# Side-chain swaps in a minibinder against a predicted halobacterial ester cyclase

The binder covered a patch of helices, loops and a short stretch of strand on its target, a predicted ester cyclase from Halobacteria. Exposed leucines lay there among arginines and acidic side chains, and the 77-residue minibinder faced them with two helices. All structures and outcomes here were computed, and none was measured in a laboratory.

Target sequence, possibly one domain of the protein: MIIPENERLVRDFVADVLNDKRYDAITEYCHEDVVMHRPGDVDEVGLDAYIEHYRHLHRAFPDFHATIEDALADGDRVGLRLALTGTHEGELLGRAPTGTSVSFSAQIIYRLSDGRIAEEWHESDRLGLLRQLSAL

Starting binder sequence: NKEKKKELKAFLAMLKQMLQQLEAKLKALEAAADEDGGGSEEIQAKIKRVREDIEIVKKFIKEPEEKLQQEDDEDHQ

Structure prediction before any mutation:
Amino acid sequence: MIIPENERLVRDFVADVLNDKRYDAITEYCHEDVVMHRPGDVDEVGLDAYIEHYRHLHRAFPDFHATIEDALADGDRVGLRLALTGTHEGELLGRAPTGTSVSFSAQIIYRLSDGRIAEEWHESDRLGLLRQLSAL
Amino acid sequence: NKEKKKELKAFLAMLKQMLQQLEAKLKALEAAADEDGGGSEEIQAKIKRVREDIEIVKKFIKEPEEKLQQEDDEDHQ
């Protein structure tokens, strides 16, 4: 099966960074000025912010795993539909760990430039996550 | 500490926005129920769910607000 080059790059990024927690790889996948957009939040810019985002995520969920359920590529854009899982074992969202296993979805659009990630737009089921964390 | 505080403020703002959207949804559902003479069983189930979600979100707002107040007090010497 032939996968578009930009899609392959983003799939490798998910595997190396989100799943394998290779934060040093972020400097290889992303532009120095990479921008992370999240609804309701101030945009975060730069490699250090991107690294700290995933470091905090993986501290809260050491077994965090992202499964790619759909991927679409068109021009300089790659869109992913993700299934996310983890066990809440570190501080998250102002709360001490609960030990709860969670499962929720996310959708991310990546824009690539010169073979590197330049921007991402992230949406996730935040209410679903909060419901699961509040069950105990 | 400044970066952690900034992240907590952004998270709190997102939660408050979510709360406003849920409260608006509840108001609309209650209005629909009133026009339908107390509403269908489906409308009442939706109202119950939205009220539960509101309480969940309020619960998550409380602790970050307390932490931010504590850190603001520590920043003023």

Each variant was made from, and compared with, the best design so far, called the reference. Swaps always refer to the binder, and target residues are marked as such.

## M14H, K59L, F60I and E63T

With M14H, K59L, F60I and E63T, predicted binding was weaker than for the starting design. M14 in helix 1 had packed against target R126. In helix 2, F60 had rested on target R95, L130 and L133, while K59 and E63 lay near target R95. The variant could not be placed reliably. Losing the broad aromatic ring may have mattered, but no swap was tested alone.

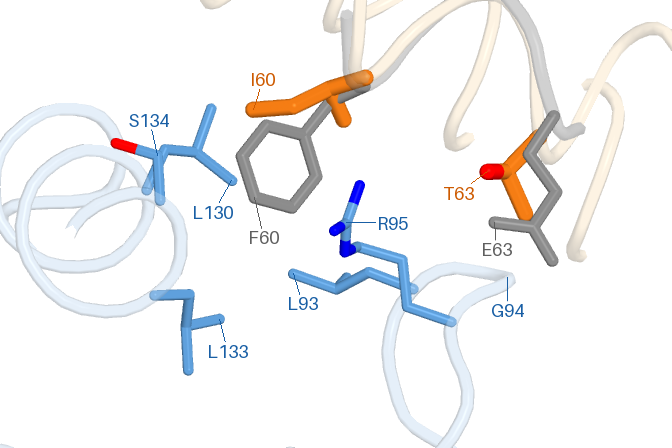
F60I and E63T (old side chains gray, new ones orange) are laid onto the earlier pose near target G94, R95, L130 and L133 (blue). Throughout, dashed lines are the polar contacts of just the one model drawn; the text goes by what most predictions agree on, which may be fewer bonds.

## L22S and I56N

The L22S and I56N variant was predicted to bind more weakly. L22 had grazed target L127, and I56 had sat against target L130, R131 and S134. No dependable pose emerged, plausibly because small polar groups cover a leucine-rich surface poorly.

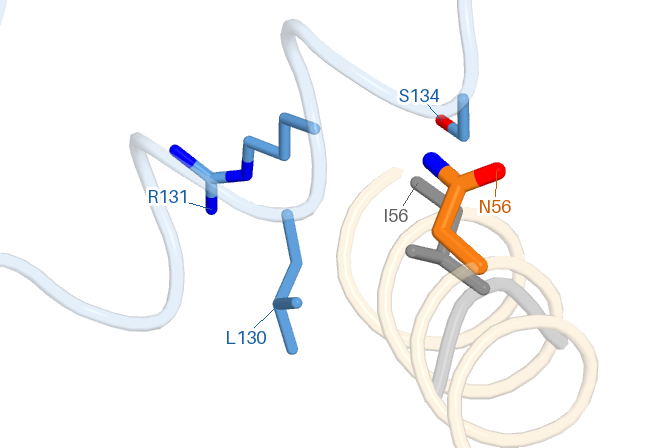
I56N is overlaid on the earlier pose beside target L130, R131 and S134.

## I56S and K67S

Combining I56S with K67S also gave weaker predicted binding. Besides shrinking residue 56, it removed a lysine that had formed a salt bridge with target E91 and a hydrogen bond to the backbone of target G94. Serine is uncharged and probably too short for either role. The binding arrangement was left uncertain.

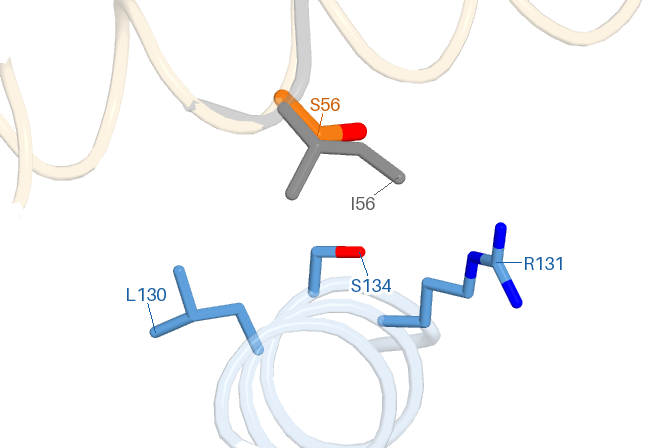
I56S is shown on the earlier pose with target L130, R131 and S134.

## E7K, Q17L, I56S and F60Y

The variant carrying E7K, Q17L, I56S and F60Y was predicted to bind more weakly. E7 had lain near the like-charged target E44, and Q17 had brushed target G40. Any electrostatic relief from lysine may have been outweighed by the added polarity at 56 and 60, although without a trustworthy pose this remained an inference.

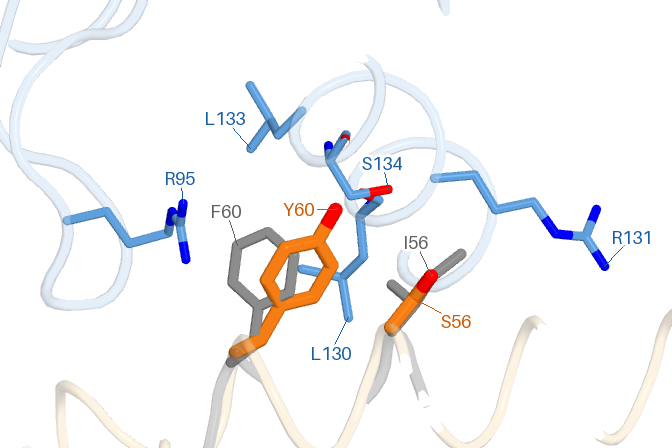
F60Y and I56S are superimposed on the earlier pose near target R95, L130, R131, L133 and S134.

## M18L and F60W

Predicted binding was weaker after M18L and F60W. M18 had packed against target R126 and L127, next to the surface covered by F60. Both replacements were hydrophobic, yet the model found no convincing placement. Shape may therefore have mattered, since leucine branches where methionine is flexible and tryptophan is larger than phenylalanine.

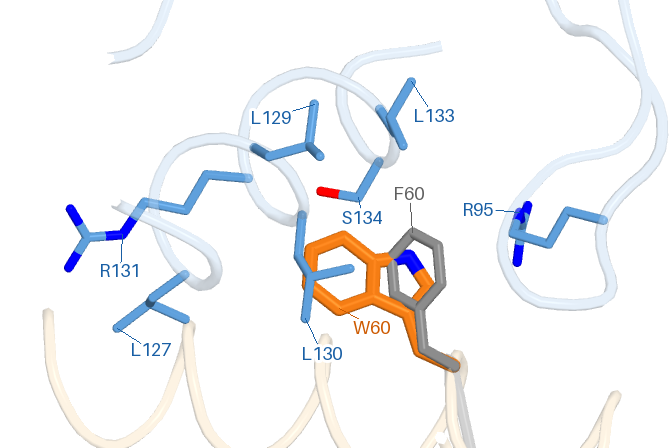
F60W is laid onto the earlier pose among target R95, L130, L133 and S134.

## K5L and R49Q

With K5L and R49Q, the binder was predicted to bind more tightly, and this variant became the reference. Residue 5 had no steady target contact in either form. R49 in helix 2 had placed a positive charge near target R131, whereas neutral Q49 merely grazed it. M14 also gained packing on target P39. Relief of repulsion was the likelier explanation, though the swaps were not separated.

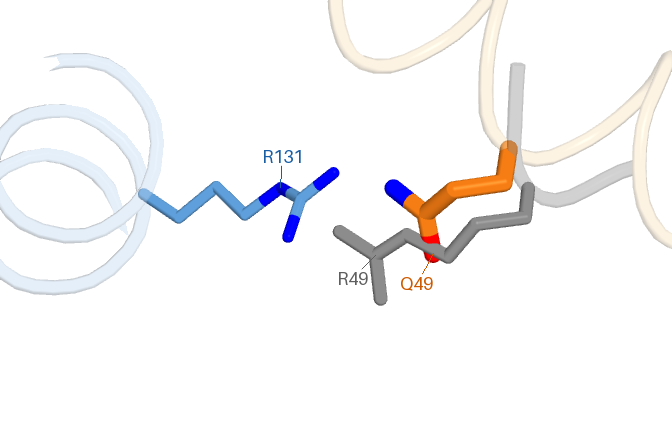
R49Q is shown beside target R131.

## F11N and L22F

F11N together with L22F made predicted binding weaker. In helix 1, F11 had packed on target L93 and L22 had lightly touched target L127. The variant had no well-defined pose. Asparagine may have given up packing without a compensating interaction, or the ring at 22 may have fitted poorly.

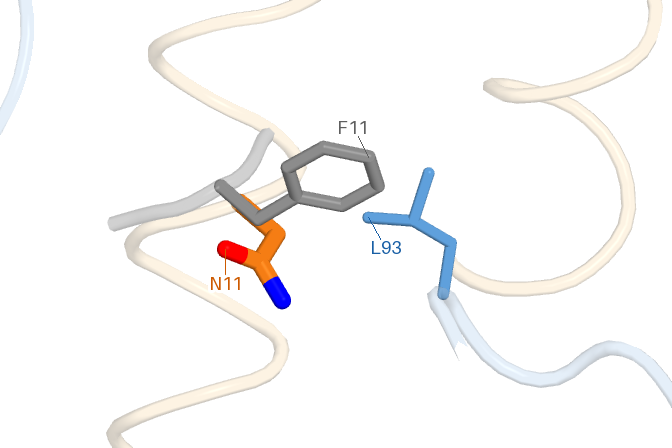
F11N is shown with target L93.

## A10V and A13T

A10V and A13T left predicted binding about the same, so neither was kept. V10 retained alanine's contact with target V42 and reached target R38, while T13 packed more fully on target V42. K67, however, lost packing on target G94. The extra bulk along this strand appeared to bring no net benefit.

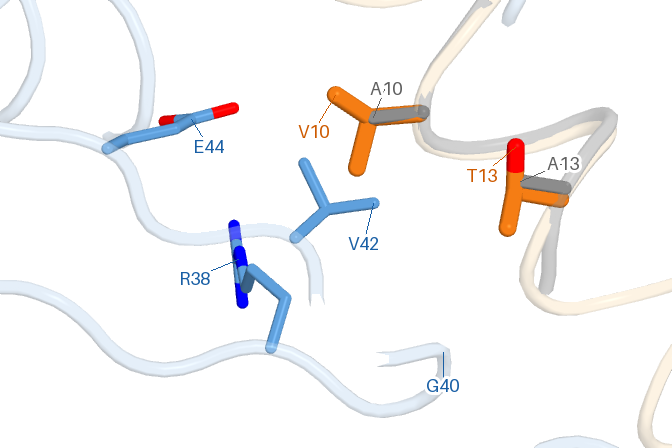
A10V and A13T are shown with target R38, G40, V42 and E44.

## E7H and K59R

The E7H and K59R variant was predicted to bind more weakly. In the reference, E7 packed on target H56 near the like-charged target E52, and K59 lay close to target R95. Arginine preserved that unfavorable positive charge, but the pose was too uncertain to show why the pair lost ground.

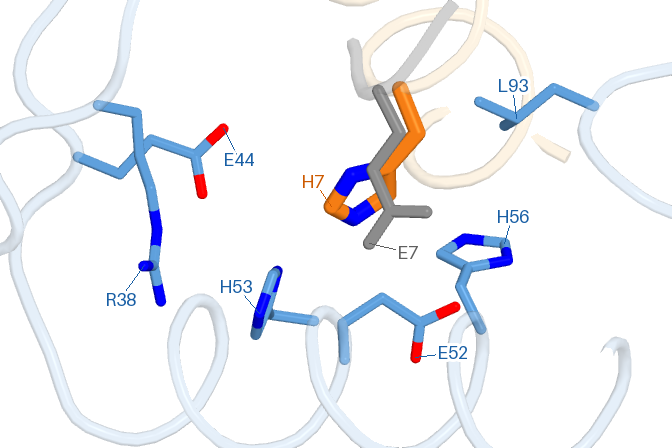
E7H is shown near target E44, E52, H53 and H56.

## F11E and A13R

With F11E and A13R, predicted binding was much stronger, and both swaps entered the reference. E11 still packed on target L93 and added salt bridges to target R38 and R126. R13 packed on target V42, which alanine had only grazed. Elsewhere, M14 moved from target R126 to target R38 and V42, E3 met target D48, and K4 lost its salt bridge to target E91.

Glutamate probably suited position 11 because its carbon chain could touch the leucine while its carboxylate reached polar partners. The shorter, neutral asparagine would do this less well. The share due to A13R was not isolated.

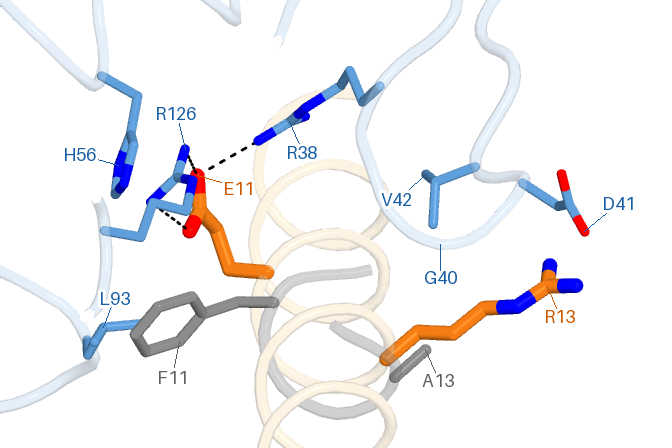
F11E and A13R are shown with target R38, V42, L93 and R126.

## K9R and K67R

Predicted binding was essentially unchanged by K9R and K67R, and the reference stood. Residue 9 made no lasting target contact before or after. R67 kept the salt bridge to target E91, suggesting that either long, positive side chain could serve there.

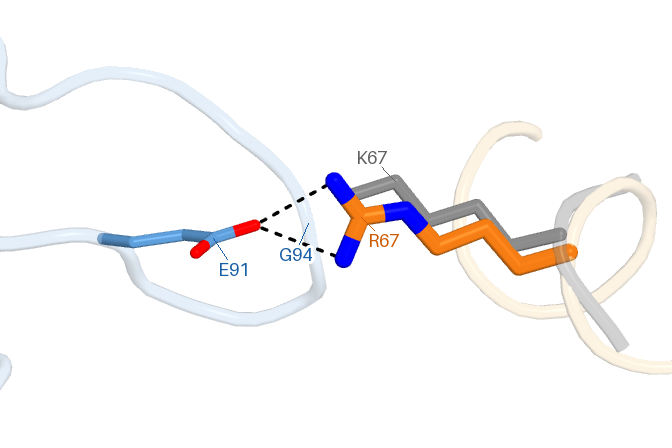
K67R is shown with target E91 and G94.

## A10E and D53P

The A10E and D53P variant was predicted to bind much more weakly. E10 brought a negative charge close to target E44. P53 still packed on target L127 but lacked aspartate's salt bridge to target R131, and proline tends to disrupt helices. E7 also lost its salt bridge to target R38, and both E3 and E7 lay near the like-charged target E52. Either swap could have been costly.

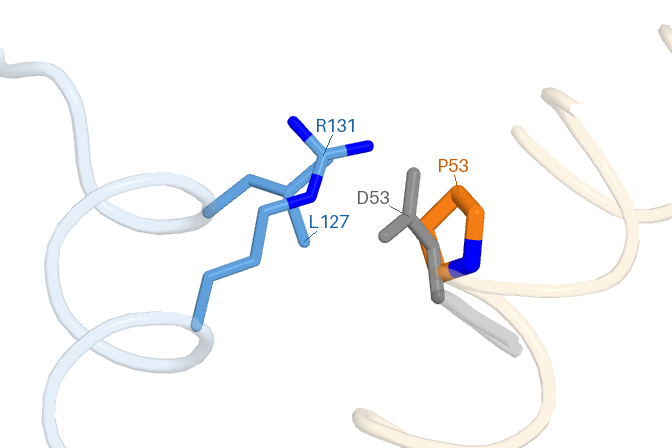
D53P is shown with target L127 and R131.

## E7A and I56V

After E7A and I56V, predicted binding was much weaker. In this reference, E7 formed a salt bridge with target R38, hydrogen-bonded to target H53 and packed on target H53 and H56. Alanine held none of these contacts. V56 kept target L130 and S134 but no longer reached target R131. E3 also lost its packing, while K67 gained a hydrogen bond to the backbone of target G94. Shortening both side chains probably left too little surface in contact.

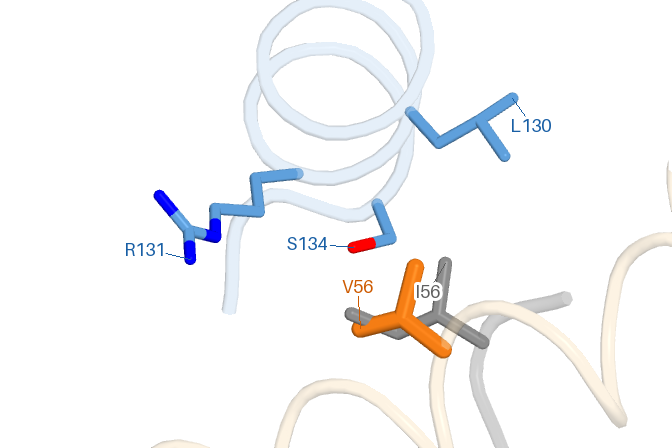
I56V is shown against target L130, R131 and S134.

## D53F and F60R

Pairing D53F with F60R gave much weaker predicted binding. The first swap removed the acid that paired with target R131. The second put a positive charge where the ring had packed on target L93, R95, L130 and L133. No reliable complex was obtained, consistent with a mismatch at either site.

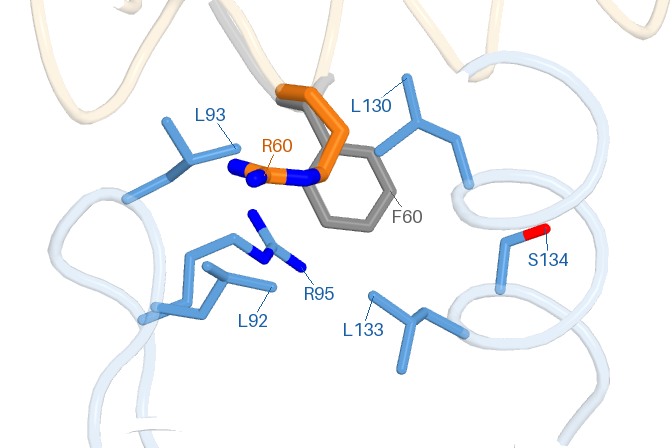
F60R is overlaid on the earlier pose among target L93, R95, L130 and L133.

## E7W and K59W

E7W and K59W produced little change in predicted binding and were not retained. W7 gave up glutamate's polar contacts but packed on target H56, as did K4. W59 kept the backbone hydrogen bond to target R95 and replaced charge repulsion with packing. Gains and losses may have roughly cancelled.

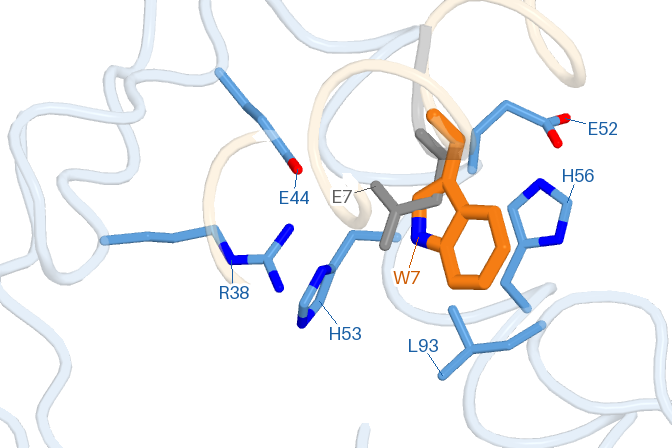
E7W is shown near target R38, E44, H53 and H56.

## L8Q and Q49R

The variant with L8Q and Q49R was predicted to bind more weakly. L8 had packed on target L93, whereas Q8 had no stable contact. R49, like the glutamine, only skimmed target R131, but it restored a positive charge there. Lost hydrophobic contact and renewed repulsion were both plausible causes.

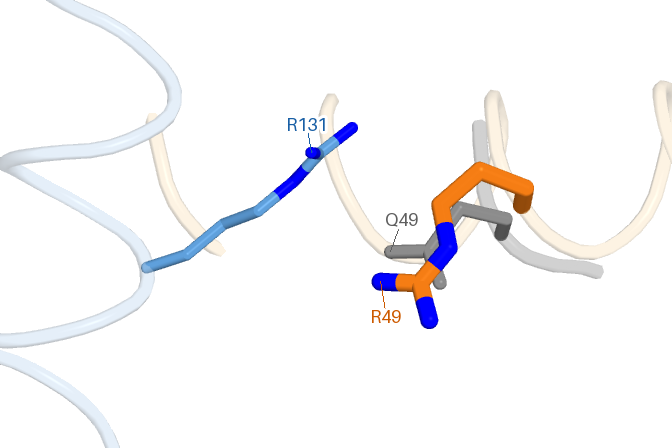
Q49R is shown next to target R131.

## K4A, E7N, L15F and K59G

Predicted binding was weaker with K4A, E7N, L15F and K59G. Residue 4 remained marginal, and N7 kept only the packing on target H56. F15 extended from target L93 to target R126 and L130, and M14 regained target R126, but F60 lost target L93. G59 retained the backbone hydrogen bond to target R95, though glycine may have destabilized helix 2. The contacts did not single out a cause.

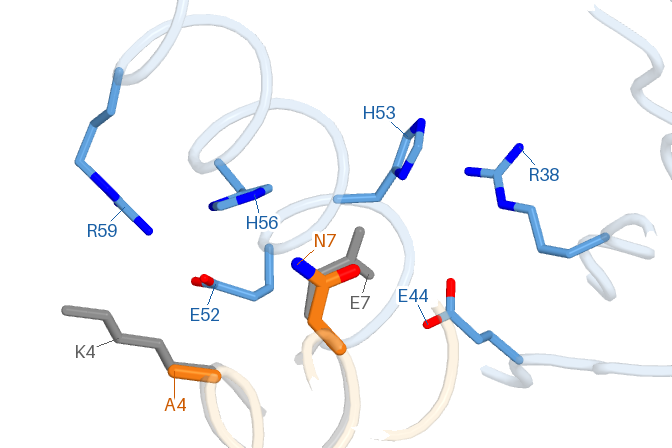
E7N and K4A are shown near target R38, E52, H53, H56 and R59.

## E3K, E7I, E30Q and K59D

The variant combining E3K, E7I, E30Q and K59D was predicted to bind more tightly and became the reference. K3 packed on target E52 without glutamate's repulsion from target D48. I7 packed on target H56, shedding both the polar contacts and the like charge near target E44. Residue 30 stayed out of steady contact. D59 turned repulsion from target R95 into a salt bridge and packed on target L136.

E11 exchanged its salt bridges for hydrogen bonds to target H56 and the backbone of target L93. R13 gained a salt bridge to target D41, and M14 left target R38. Better charge matching probably helped, although no swap could be credited alone.

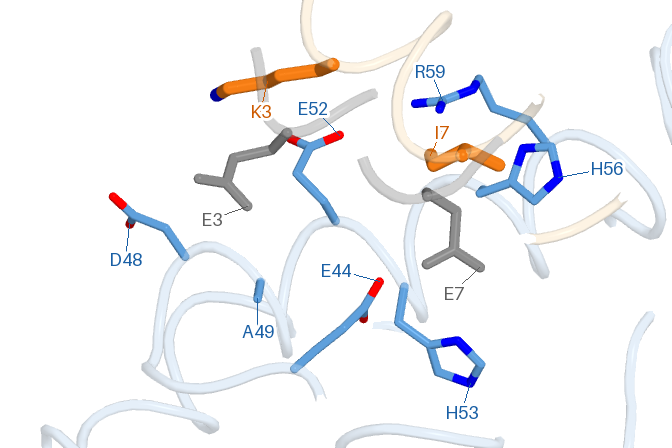
E7I and E3K are shown with target E44, D48, E52 and H56.

## The resulting design

The best design overall carried E3K, K5L, E7I, F11E, A13R, E30Q, R49Q and K59D. It was predicted to bind much more tightly than the starting design, with a confidently modelled interface.

Final binder sequence: NKKKLKILKAELRMLKQMLQQLEAKLKALQAAADEDGGGSEEIQAKIKQVREDIEIVKDFIKEPEEKLQQEDDEDHQ

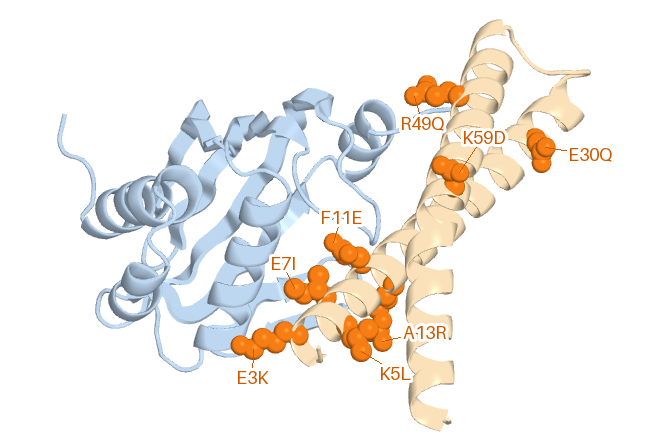
The final complex shows the target in pale blue and the binder in pale orange, with side chains that differ from the start as orange spheres.

## What the predictions favored

The predictions favored a hydrophobic center over target L93, L127, L130 and L133, supplied by binder L15, M18, L22, I56 and F60. Every variant that altered I56 or F60 had weaker predicted binding, even with similar side chains, although each also carried other swaps.

Around this center, they favored matched charges: binder D53 against target R131, D59 against target R95, R13 against target D41, and lysine or arginine at 67 against target E91. Binder position 49 appeared to suit a neutral residue, and position 3 a lysine near target D48 and E52. Position 11 suited glutamate, which packed on target L93 while reaching polar partners. At position 7, isoleucine against target H56 served in the best design, so an acid was not essential.

The changes to avoid, on this computed evidence, were shrinking or adding polarity to the hydrophobic center, placing positive charges beside target R95 or R131, adding an acid at binder position 10 near target E44, and putting proline or glycine within helix 2.